User: How does an antibody grip a largely helical surface where acidic side chains surround a small nonpolar patch, a few histidines and an arginine? The target is an HxlR family transcriptional regulator from Paenibacillus.

Target: MSEHSEHNEEYEVCTEVIGEVLKIVAVKRAVHVIGELHDGPQRFNRLRRNLGNISTQSLTVILRHLEQNGIIQRQVMPTMPVTVEYSLTEQGREFEDVLNVIHDWGASRREHRTSLGKASSLSEK

Starting antibody Fv: VH: QVQLVQSGAEVKKPGSSVKVSCKASGYSFTSHNMSWVRQAPGQGLEWIGGILMYLDKANYNAKFQGRVTITVDKSTTTAYMELSSLRSEDTAVYFCARVFITSSGKSLDVWGQGTTVTVSS VL: DIQMTQSPSSLSASVGDRVTITCKASQSVQKYVAWYQQKPGKAPKFLIYAGSNRASGVPDRFSGSGSGTDFTLTISSLQPEDFATYFCQQTYSAPRTFGQGTKLEIK

Computed backbone of the complex, before any changes:
């Protein structure tokens, strides 16, 4: 029992870094916000409209989450009245490349699991 | 190795549509985004739009919004650009180009050979 | 839309010359400028990305510099194969606009 528990704890510690990265996109609509900012900086209300009029509260939570994880930056413009823009950071632009790789792997994996599931059904006794 | 091969030249009447294909080979198709660019005779390069592979989401230059559709078929590793309501001003060479995979840029590292589209009455 | 203005529009030069082409953005694009070379009847060729990084296989005589709004492409010693049209592109935001091009001709 303790040896099995120690192995489980080691795997959990070893994957903790990966889990933290994956939590960036685990928030609903986070990937969609990243995709909207791919096209350049946007003000809050434009971003909200482009995301199908997502609620102000929901978008605020997502933007805070992405900013805290270094994916987006918030810039207060010296205008009258004050204007706030959101944009991808350099890390955010890097993360888009990671999303492409994740998507590529995930699409391939889904095809494989579908084929394996069909083969398992055919061979079951 | 990495190669983008486009469909052949087209002659079209005003008001019609054209759909240009771009077959990708030599790399994992969905690991790179794709862009479309055109060049009118004797003119510069004009970005039409592109597609984000991780969202299957096209984005367009507002100049072409409503007339252009960019799609991909991942099973045939082929990208498409369809331009509708053609006008003589749409006469150009149309290129597909792969987006370079690096955080330092969204530059276009591999280009198709180009597809000449001629719109004439 | 971010306008990219190249100068000069055309340039005559001799083999061995040092050539500088400039590109000015209407607003900051940070480092996100690419340069391409295009010969007649051919697709553009990728030269420089992120202002100053050479693409794979591009000779050392090509160099890029700049950030913000002002960017340059320099060819330190022109070779016969360098006579072409050169384009800058901002890759910061959509639409990812190009400069109008600079035609480099043999004198």
């Amino acid at each position: 029992m303790s040896e099995h528990s120690e192995h489980n704890e080691e795997y959990e510690v070893c994957t903790e870094v990966i889990g933290e990265v994956l939590k960036i996109v685990a928030v609903k609509r986070a990937v969609h916000v990243i995709g909207e900012l791919h096209d350049g900086p946007q003000r809050f209300n434009r971003l909200r409209r482009n995301l199908g009029n997502i609620s102000t509260q929901s978008l605020t939570v997502i933007l805070r989450h992405l900013e805290q994880n270094g994916i987006i930056q918030r810039q207060v413009m010296p205008t009258m009245p004050v204007t706030v823009e959101y944009s991808l950071t350099e890390q955010g632009r890097e993360f888009e490349d990671v999303l492409n790789v994740i998507h590529d792997w995930g699409a391939s994996r889904r095809e494989h699991r579908t084929s394996l599931g069909k083969a398992s059904s055919l061979s079951e006794k | 190795q990495v190669q983008l091969v486009q469909s052949g030249a087209e002659v079209k009447k005003p008001g019609s549509s054209v759909k240009v294909s771009c077959k990708a080979s030599g790399y994992s198709f969905t690991s790179h985004n794709m862009s479309w660019v055109r060049q009118a005779p004797g003119q510069g390069l004009e970005w039409i739009g592109g597609i984000l592979m991780y969202l299957d989401k096209a984005n367009y230059n507002a100049k072409f919004q409503g007339r252009v559709t960019i799609t991909v078929d991942k099973s045939t590793t082929t990208a498409y650009m369809e331009l509708s309501s053609l006008r003589s001003e749409d006469t150009a060479v149309y290129f597909c180009a792969r987006v370079f995979i690096t955080s330092s840029g969204k530059s276009l590292d591999v280009w198709g050979q180009g597809t000449t589209v001629t719109v004439s009455s | 839309d971010i306008q990219m203005t190249q100068s000069p529009s055309s340039l005559s030069a001799s083999v061995g010359d040092r050539v500088t082409i400039t590109c000015k953005a209407s607003q900051s694009v940070q480092k996100y400028v690419a340069w391409y070379q295009q010969k007649p009847g051919k697709a553009p060729k990728f030269l420089i990305y992120a202002g100053s990084n050479r693409a794979s296989g591009v000779p050392d005589r090509f160099s890029g510099s700049g950030s913000g709004t002002d960017f340059t492409l320099t060819i330190s010693s022109l070779q016969p194969e360098d006579f072409a049209t050169y384009f800058c592109q901002q890759t910061y935001s959509a639409p990812r606009t190009f400069g109008q091009g600079t035609k480099l001709e043999i004198k």

Reply: It has to cover that patch while giving partners to the polar groups it buries. All structures and binding outcomes here are computed, not measured. Numbering is sequential along each chain; H: and L: mark the binder's heavy and light chains, and target residues have no prefix. Each round modifies the template, the best design so far.

User: H:L55 in CDR-H2 rests against V31 and H32. True or false: L to M at position H:55 would favor binding.

Reply: False; predicted binding is about the same, and the template stays. Methionine covers the same residues, so either flexible nonpolar side chain seems to fit.

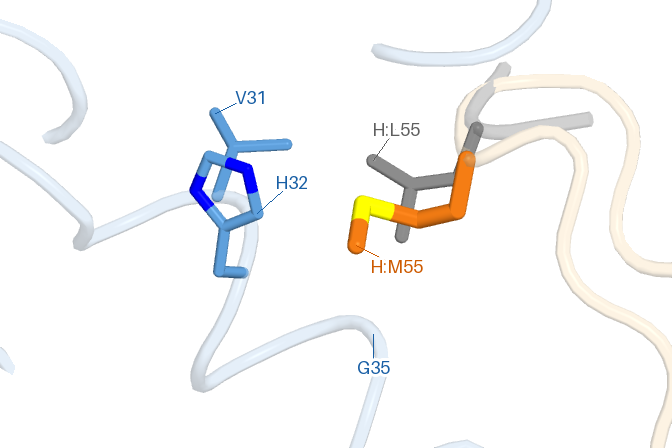
L to M at position H:55 beside V31, H32 and G35, with the old side chain gray, the new one orange and target residues blue. The close-ups each come from a single predicted structure, whose polar contacts are dashed; some don't hold up in repeat predictions, and the text doesn't count them.

User: H:N33 hydrogen-bonds to N100, and the L:T91 backbone to R93. Is N to S at position H:33, with T to W at position L:91, favorable or unfavorable?

Reply: Strongly unfavorable in the prediction, so neither is kept. No reliable bound arrangement emerges. Serine may fall short of N100, or tryptophan may crowd the interface, but their effects cannot be separated.

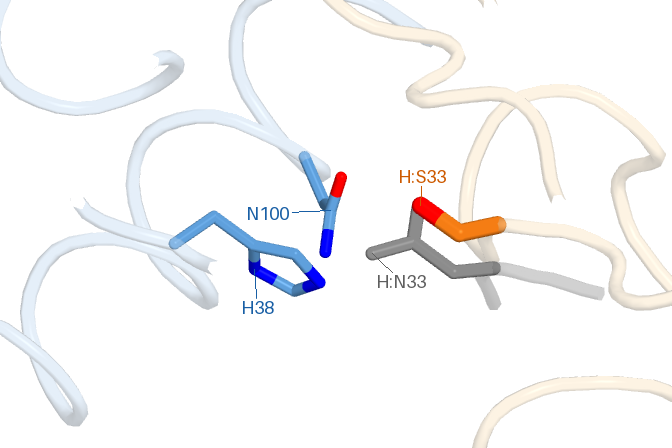
N to S at position H:33, with H38 and N100.

User: H:D56 only grazes H103. Briefly: D to I at position H:56 and binding?

Reply: No predicted effect, so aspartate stays. Isoleucine settles against H103, but that contact apparently adds little.

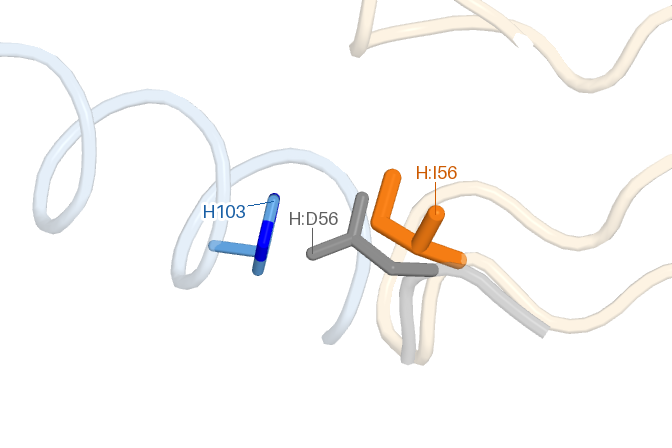
D to I at position H:56, with H103.

User: H:K106 in CDR-H3 brushes R93, E96 and D97. Tell me plainly whether K to Y at position H:106 helps or harms.

Reply: It helps predicted binding greatly and enters the template. Tyrosine lies against H38, R93 and E96 and hydrogen-bonds to E96. Nearby, R93 gains contact with H:I101 and trades its hydrogen bond with L:Y92 for one with L:Y32. In this template, the ring plausibly fills space between the helices while its hydroxyl suits the acidic surroundings.

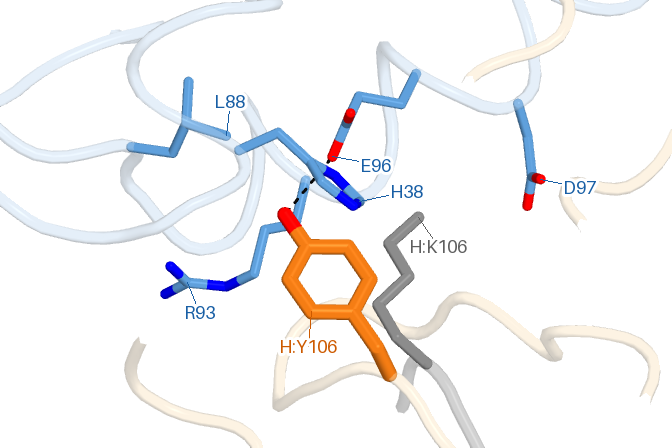
K to Y at position H:106, with H38, R93, E96 and D97.

User: L:A94 in CDR-L3 touches D39, and their backbones share a hydrogen bond. Does A to Y at position L:94 give better affinity than the template has?

Reply: No, poorer predicted affinity, so alanine stays. Tyrosine preserves the D39 interactions and adds packing and a hydrogen bond with H38. Those contacts don't explain the loss, though the larger ring may be costly to accommodate.

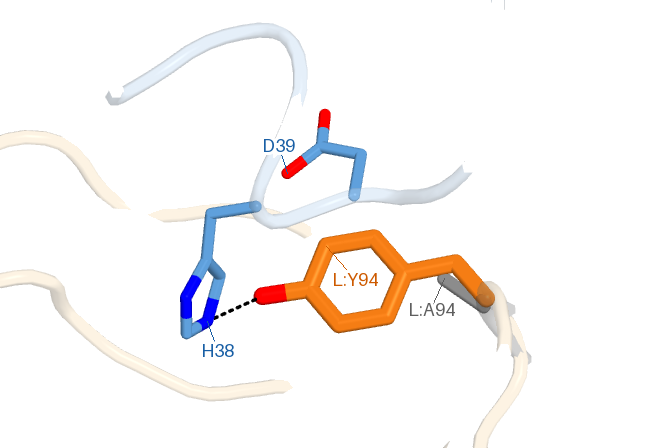
A to Y at position L:94, with H38 and D39.

User: L:Q30 in CDR-L1 just reaches Q75. Predict which way Q to N at position L:30 shifts affinity.

Reply: Neither way; expected affinity is unchanged, as is the template. The shorter amide has no lasting target contact, suggesting that touching Q75 matters little.

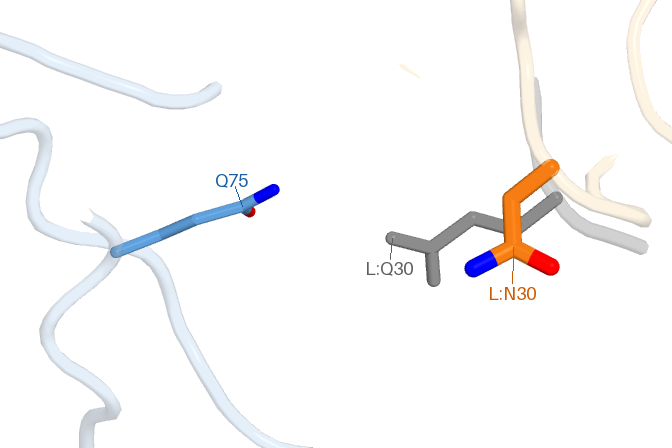
Q to N at position L:30, with Q75.

User: L:K31 forms a salt bridge with E90 in the starting design but hardly meets it in the template. True or false: K to N at position L:31 would favor binding.

Reply: False; modelled binding is unaffected, and lysine stays. Asparagine makes no persistent contact, so this charge pair looks dispensable, perhaps because water competes for it.

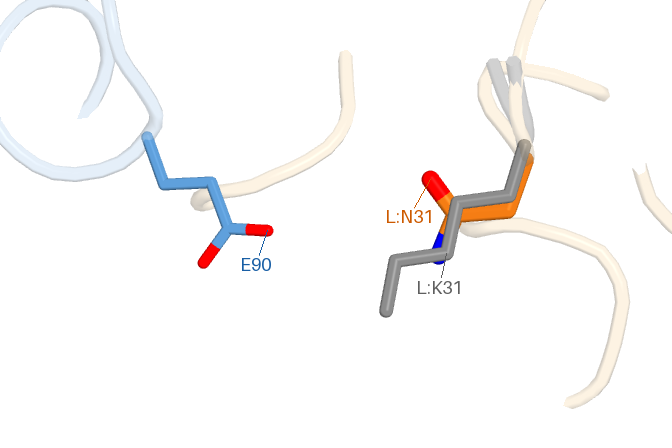
K to N at position L:31, with E90.

User: H:T30 touches and hydrogen-bonds to D104, while H:T102 skims R93 and E94. State whether T to S at position H:30, with T to G at position H:102, is favorable or unfavorable.

Reply: Favorable, by prediction, and both join the template. Serine preserves the D104 interactions, and the glycine backbone hydrogen-bonds to D97. H:N33 bonds to N100 again, and R93 switches from L:Y32 back to the L:Y92 backbone. Glycine may let CDR-H3 settle closer to the helix, but neither substitution can be credited alone.

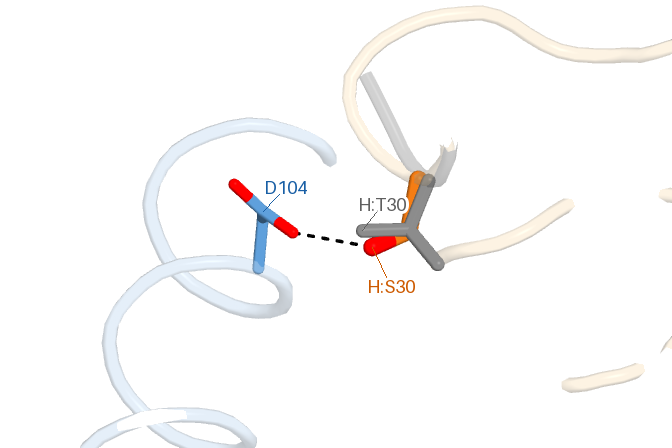
T to S at position H:30, with D104.

User: H:Y54 nestles among V31, E96, L99, N100 and H103, hydrogen-bonding to E96 and, through its backbone, N100. The H:G102 backbone bonds to D97. Briefly: Y to L at position H:54, plus G to Q at position H:102, and binding?

Reply: The pair impairs predicted binding and is dropped. Leucine keeps V31, L99 and H103 but loses E96 and N100. Glutamine retains the backbone bond to D97 and touches E96. Losing tyrosine's reach and hydroxyl is a plausible cause, though glutamine may contribute.

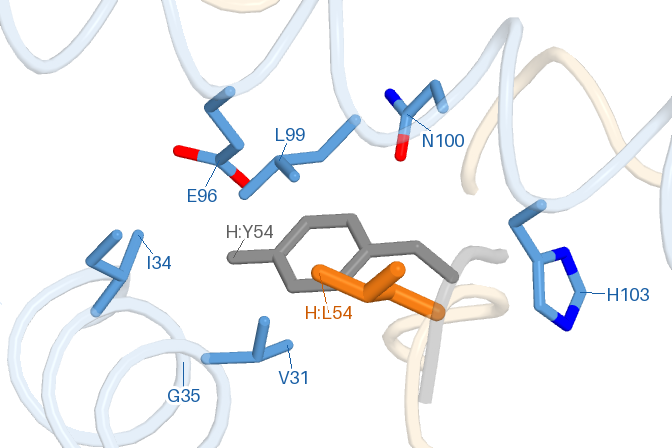
Y to L at position H:54, with V31, E96, L99, N100 and H103.

User: H:Y106 lies against H38 and R93 and bonds to E96. Plainly, does the reversal, Y to K at position H:106, help or harm?

Reply: Neither, really, in the prediction, and tyrosine stays. Lysine now forms salt bridges with E96 and D97, touches R93 and bonds to its backbone. The substitutions adopted since may let lysine engage acids it previously only brushed, which would make tyrosine's advantage depend on its surroundings.

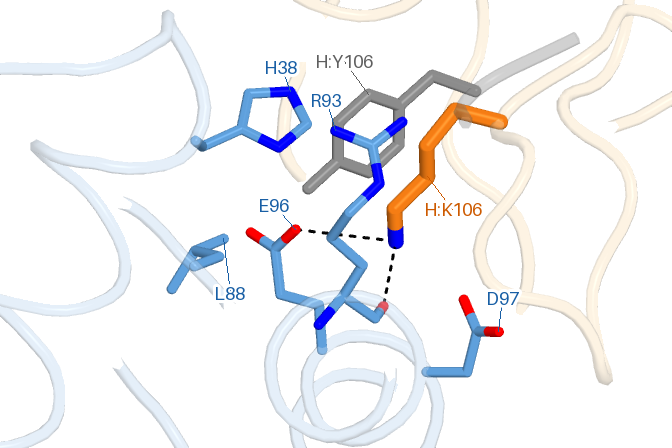
Y to K at position H:106, with H38, R93, E96 and D97.

User: H:L55 still covers V31 and H32. Does L to F at position H:55 give better affinity?

Reply: No, computed affinity is poorer, so leucine remains. Phenylalanine touches the same residues plus G35, while H:K57 loses a salt bridge with D39. Since methionine is tolerated, the rigid ring probably fits this helix face less well than an aliphatic chain.

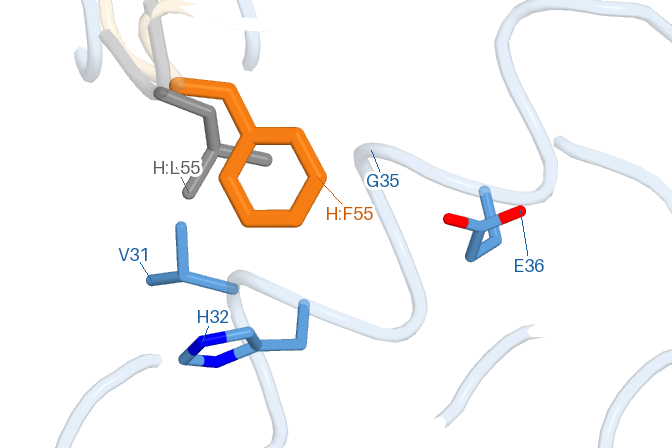
L to F at position H:55, with V31, H32, G35 and E36.

User: H:S28 in CDR-H1 hydrogen-bonds to D104. In which direction should S to T at position H:28 shift affinity?

Reply: Neither; predicted affinity holds level, and serine stays. Threonine makes only faint contact with D104, so that hydrogen bond appears to contribute little.

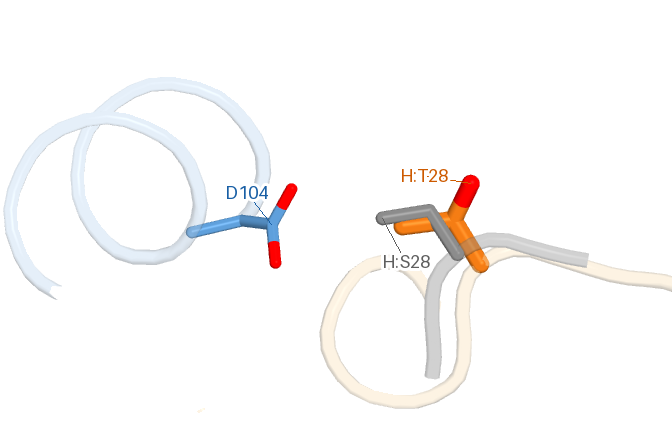
S to T at position H:28, with D104.

User: Back to H:Y106, against H38, R93 and E96. True or false: Y to D at position H:106 would favor binding.

Reply: False; predicted binding is about equal, and the template stands. Aspartate hydrogen-bonds to H38 but sits near the like-charged D39, whose salt bridge moves from H:K57 to L:R96. That rearrangement may offset the repulsion and lost packing. This template apparently accepts quite different polar side chains here.

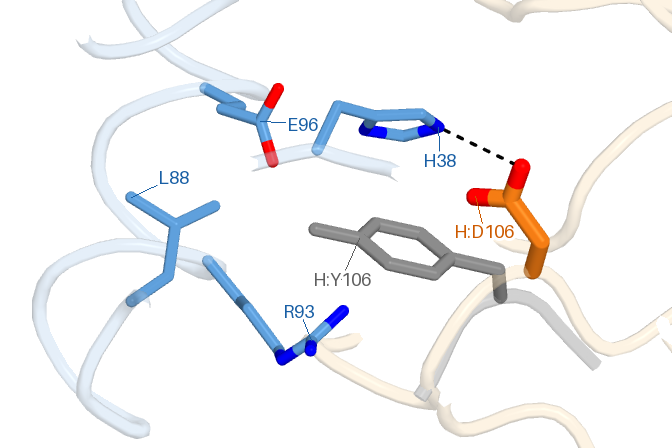
Y to D at position H:106, with H38, L88, R93 and E96.

User: H:S30 touches and hydrogen-bonds to D104. Is S to R at position H:30 favorable or unfavorable?

Reply: Neither; it is modelled as neutral and is not kept. Arginine forms salt bridges with D104 and E111 and bonds to S108, while framework residue H:K74 loses its bond to H103. The cost of desolvating and ordering a long side chain may cancel the gains.

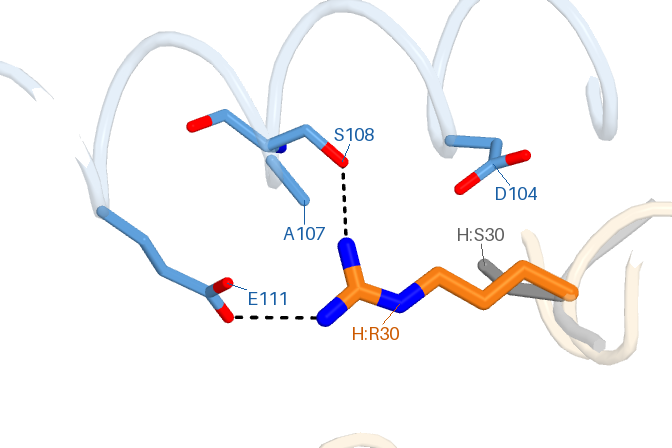
S to R at position H:30, with D104, S108 and E111.

User: H:M53 lightly touches N100 and H103, and the H:G102 backbone bonds to D97. Briefly: M to L at position H:53, plus G to L at position H:102, and binding?

Reply: Together they severely impair predicted binding, and neither is kept. The H:L53 backbone bonds to H103, but H:L102 scarcely reaches D97. A bulky nonpolar group may suit this acidic stretch poorly, although the substitution beside H:Y54 could also be responsible.

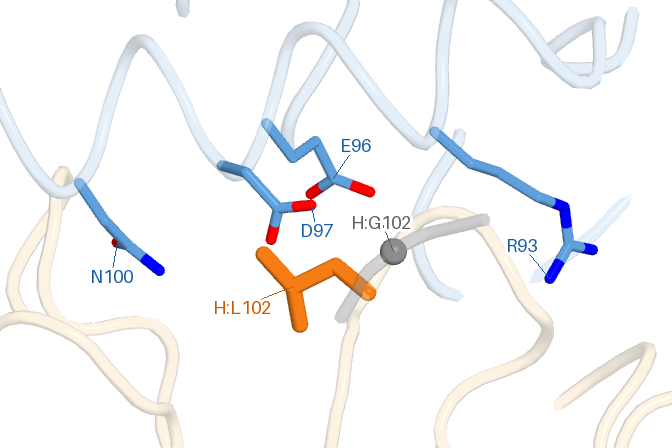
G to L at position H:102, with R93, E96, D97 and N100.

User: H:S104 in CDR-H3 has no consistent target contact. Tell me whether S to G at position H:104 helps or harms.

Reply: It helps predicted binding and joins the template. The glycine backbone hydrogen-bonds to R93 and E94. E94 also gains packing from H:I101 and a bond from the H:S103 backbone, while H:G102 releases D97. Glycine's flexibility probably lets the loop turn its backbone toward the helix.

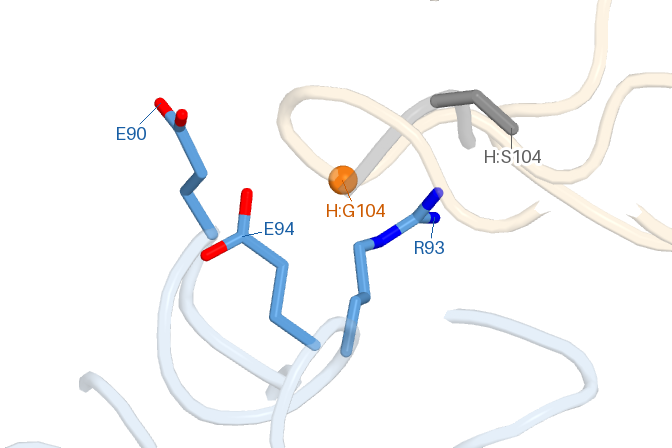
S to G at position H:104, with the old binder laid onto the new pose beside E90, R93 and E94.

User: H:H32 in CDR-H1 makes glancing contact with N100. Does H to S at position H:32 give better affinity?

Reply: No, about equal predicted affinity, so histidine stays. Serine also just brushes N100, suggesting that neither side chain carries much of the interface.

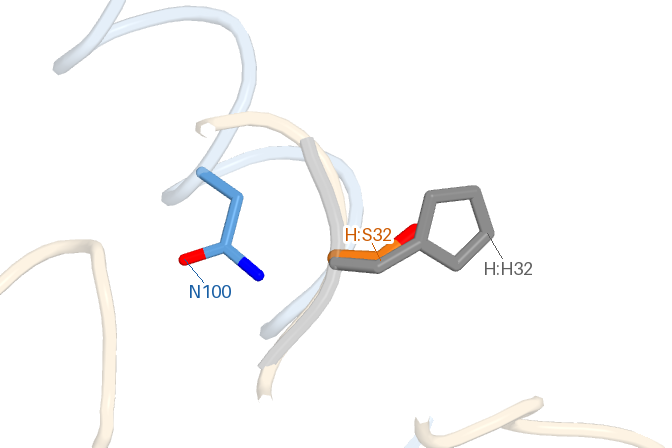
H to S at position H:32, with N100.

User: Which design ranks best overall, and what does this target want?

Reply: The best combines T to S at position H:30, T to G at position H:102, S to G at position H:104 and K to Y at position H:106. It is predicted to bind far better than the start, with a confidently modelled interface.

Its sequence: VH: QVQLVQSGAEVKKPGSSVKVSCKASGYSFSSHNMSWVRQAPGQGLEWIGGILMYLDKANYNAKFQGRVTITVDKSTTTAYMELSSLRSEDTAVYFCARVFIGSGGYSLDVWGQGTTVTVSS VL: DIQMTQSPSSLSASVGDRVTITCKASQSVQKYVAWYQQKPGKAPKFLIYAGSNRASGVPDRFSGSGSGTDFTLTISSLQPEDFATYFCQQTYSAPRTFGQGTKLEIK

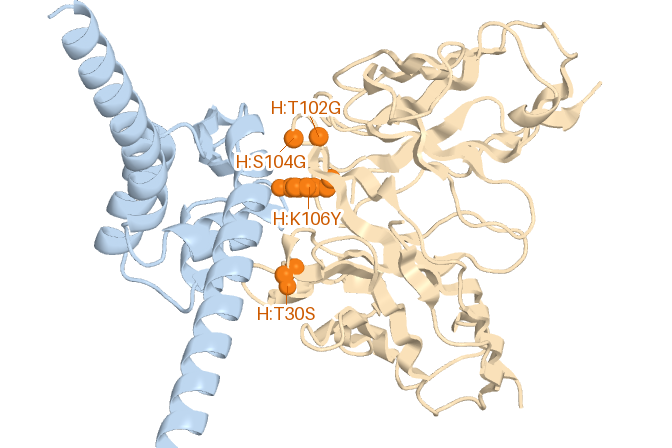
The whole final complex, with the target pale blue, the binder pale orange and side chains that differ from the start as orange spheres.

The predictions favor a CDR-H2 that covers the nonpolar patch: H:L52 against G35 and H38, leucine or methionine at H:55 against V31 and H32, and H:Y54 spanning V31 and L99 while bonding to E96. Polar partners surround it, with H:N33 at N100, H:K57 at E36 and H:N59 at D39. The light chain holds R93 and D39 largely through the CDR-L3 backbone.

In CDR-H3, they favor bringing the backbone up to R93 and E94, with glycine at H:104 and, less certainly, H:102. H:106 seems to need a side chain that finds a polar partner. Tyrosine serves in both settings tested, while lysine and aspartate match it once H:S30 and H:G102 are present.

They disfavor aromatic bulk at H:55 and L:94. Serine at H:33, tryptophan at L:91, leucine at H:53 or H:54 and larger residues at H:102 are suspect, though each appears only in a paired substitution. Extra contacts at the rim, even salt bridges, bring little predicted benefit.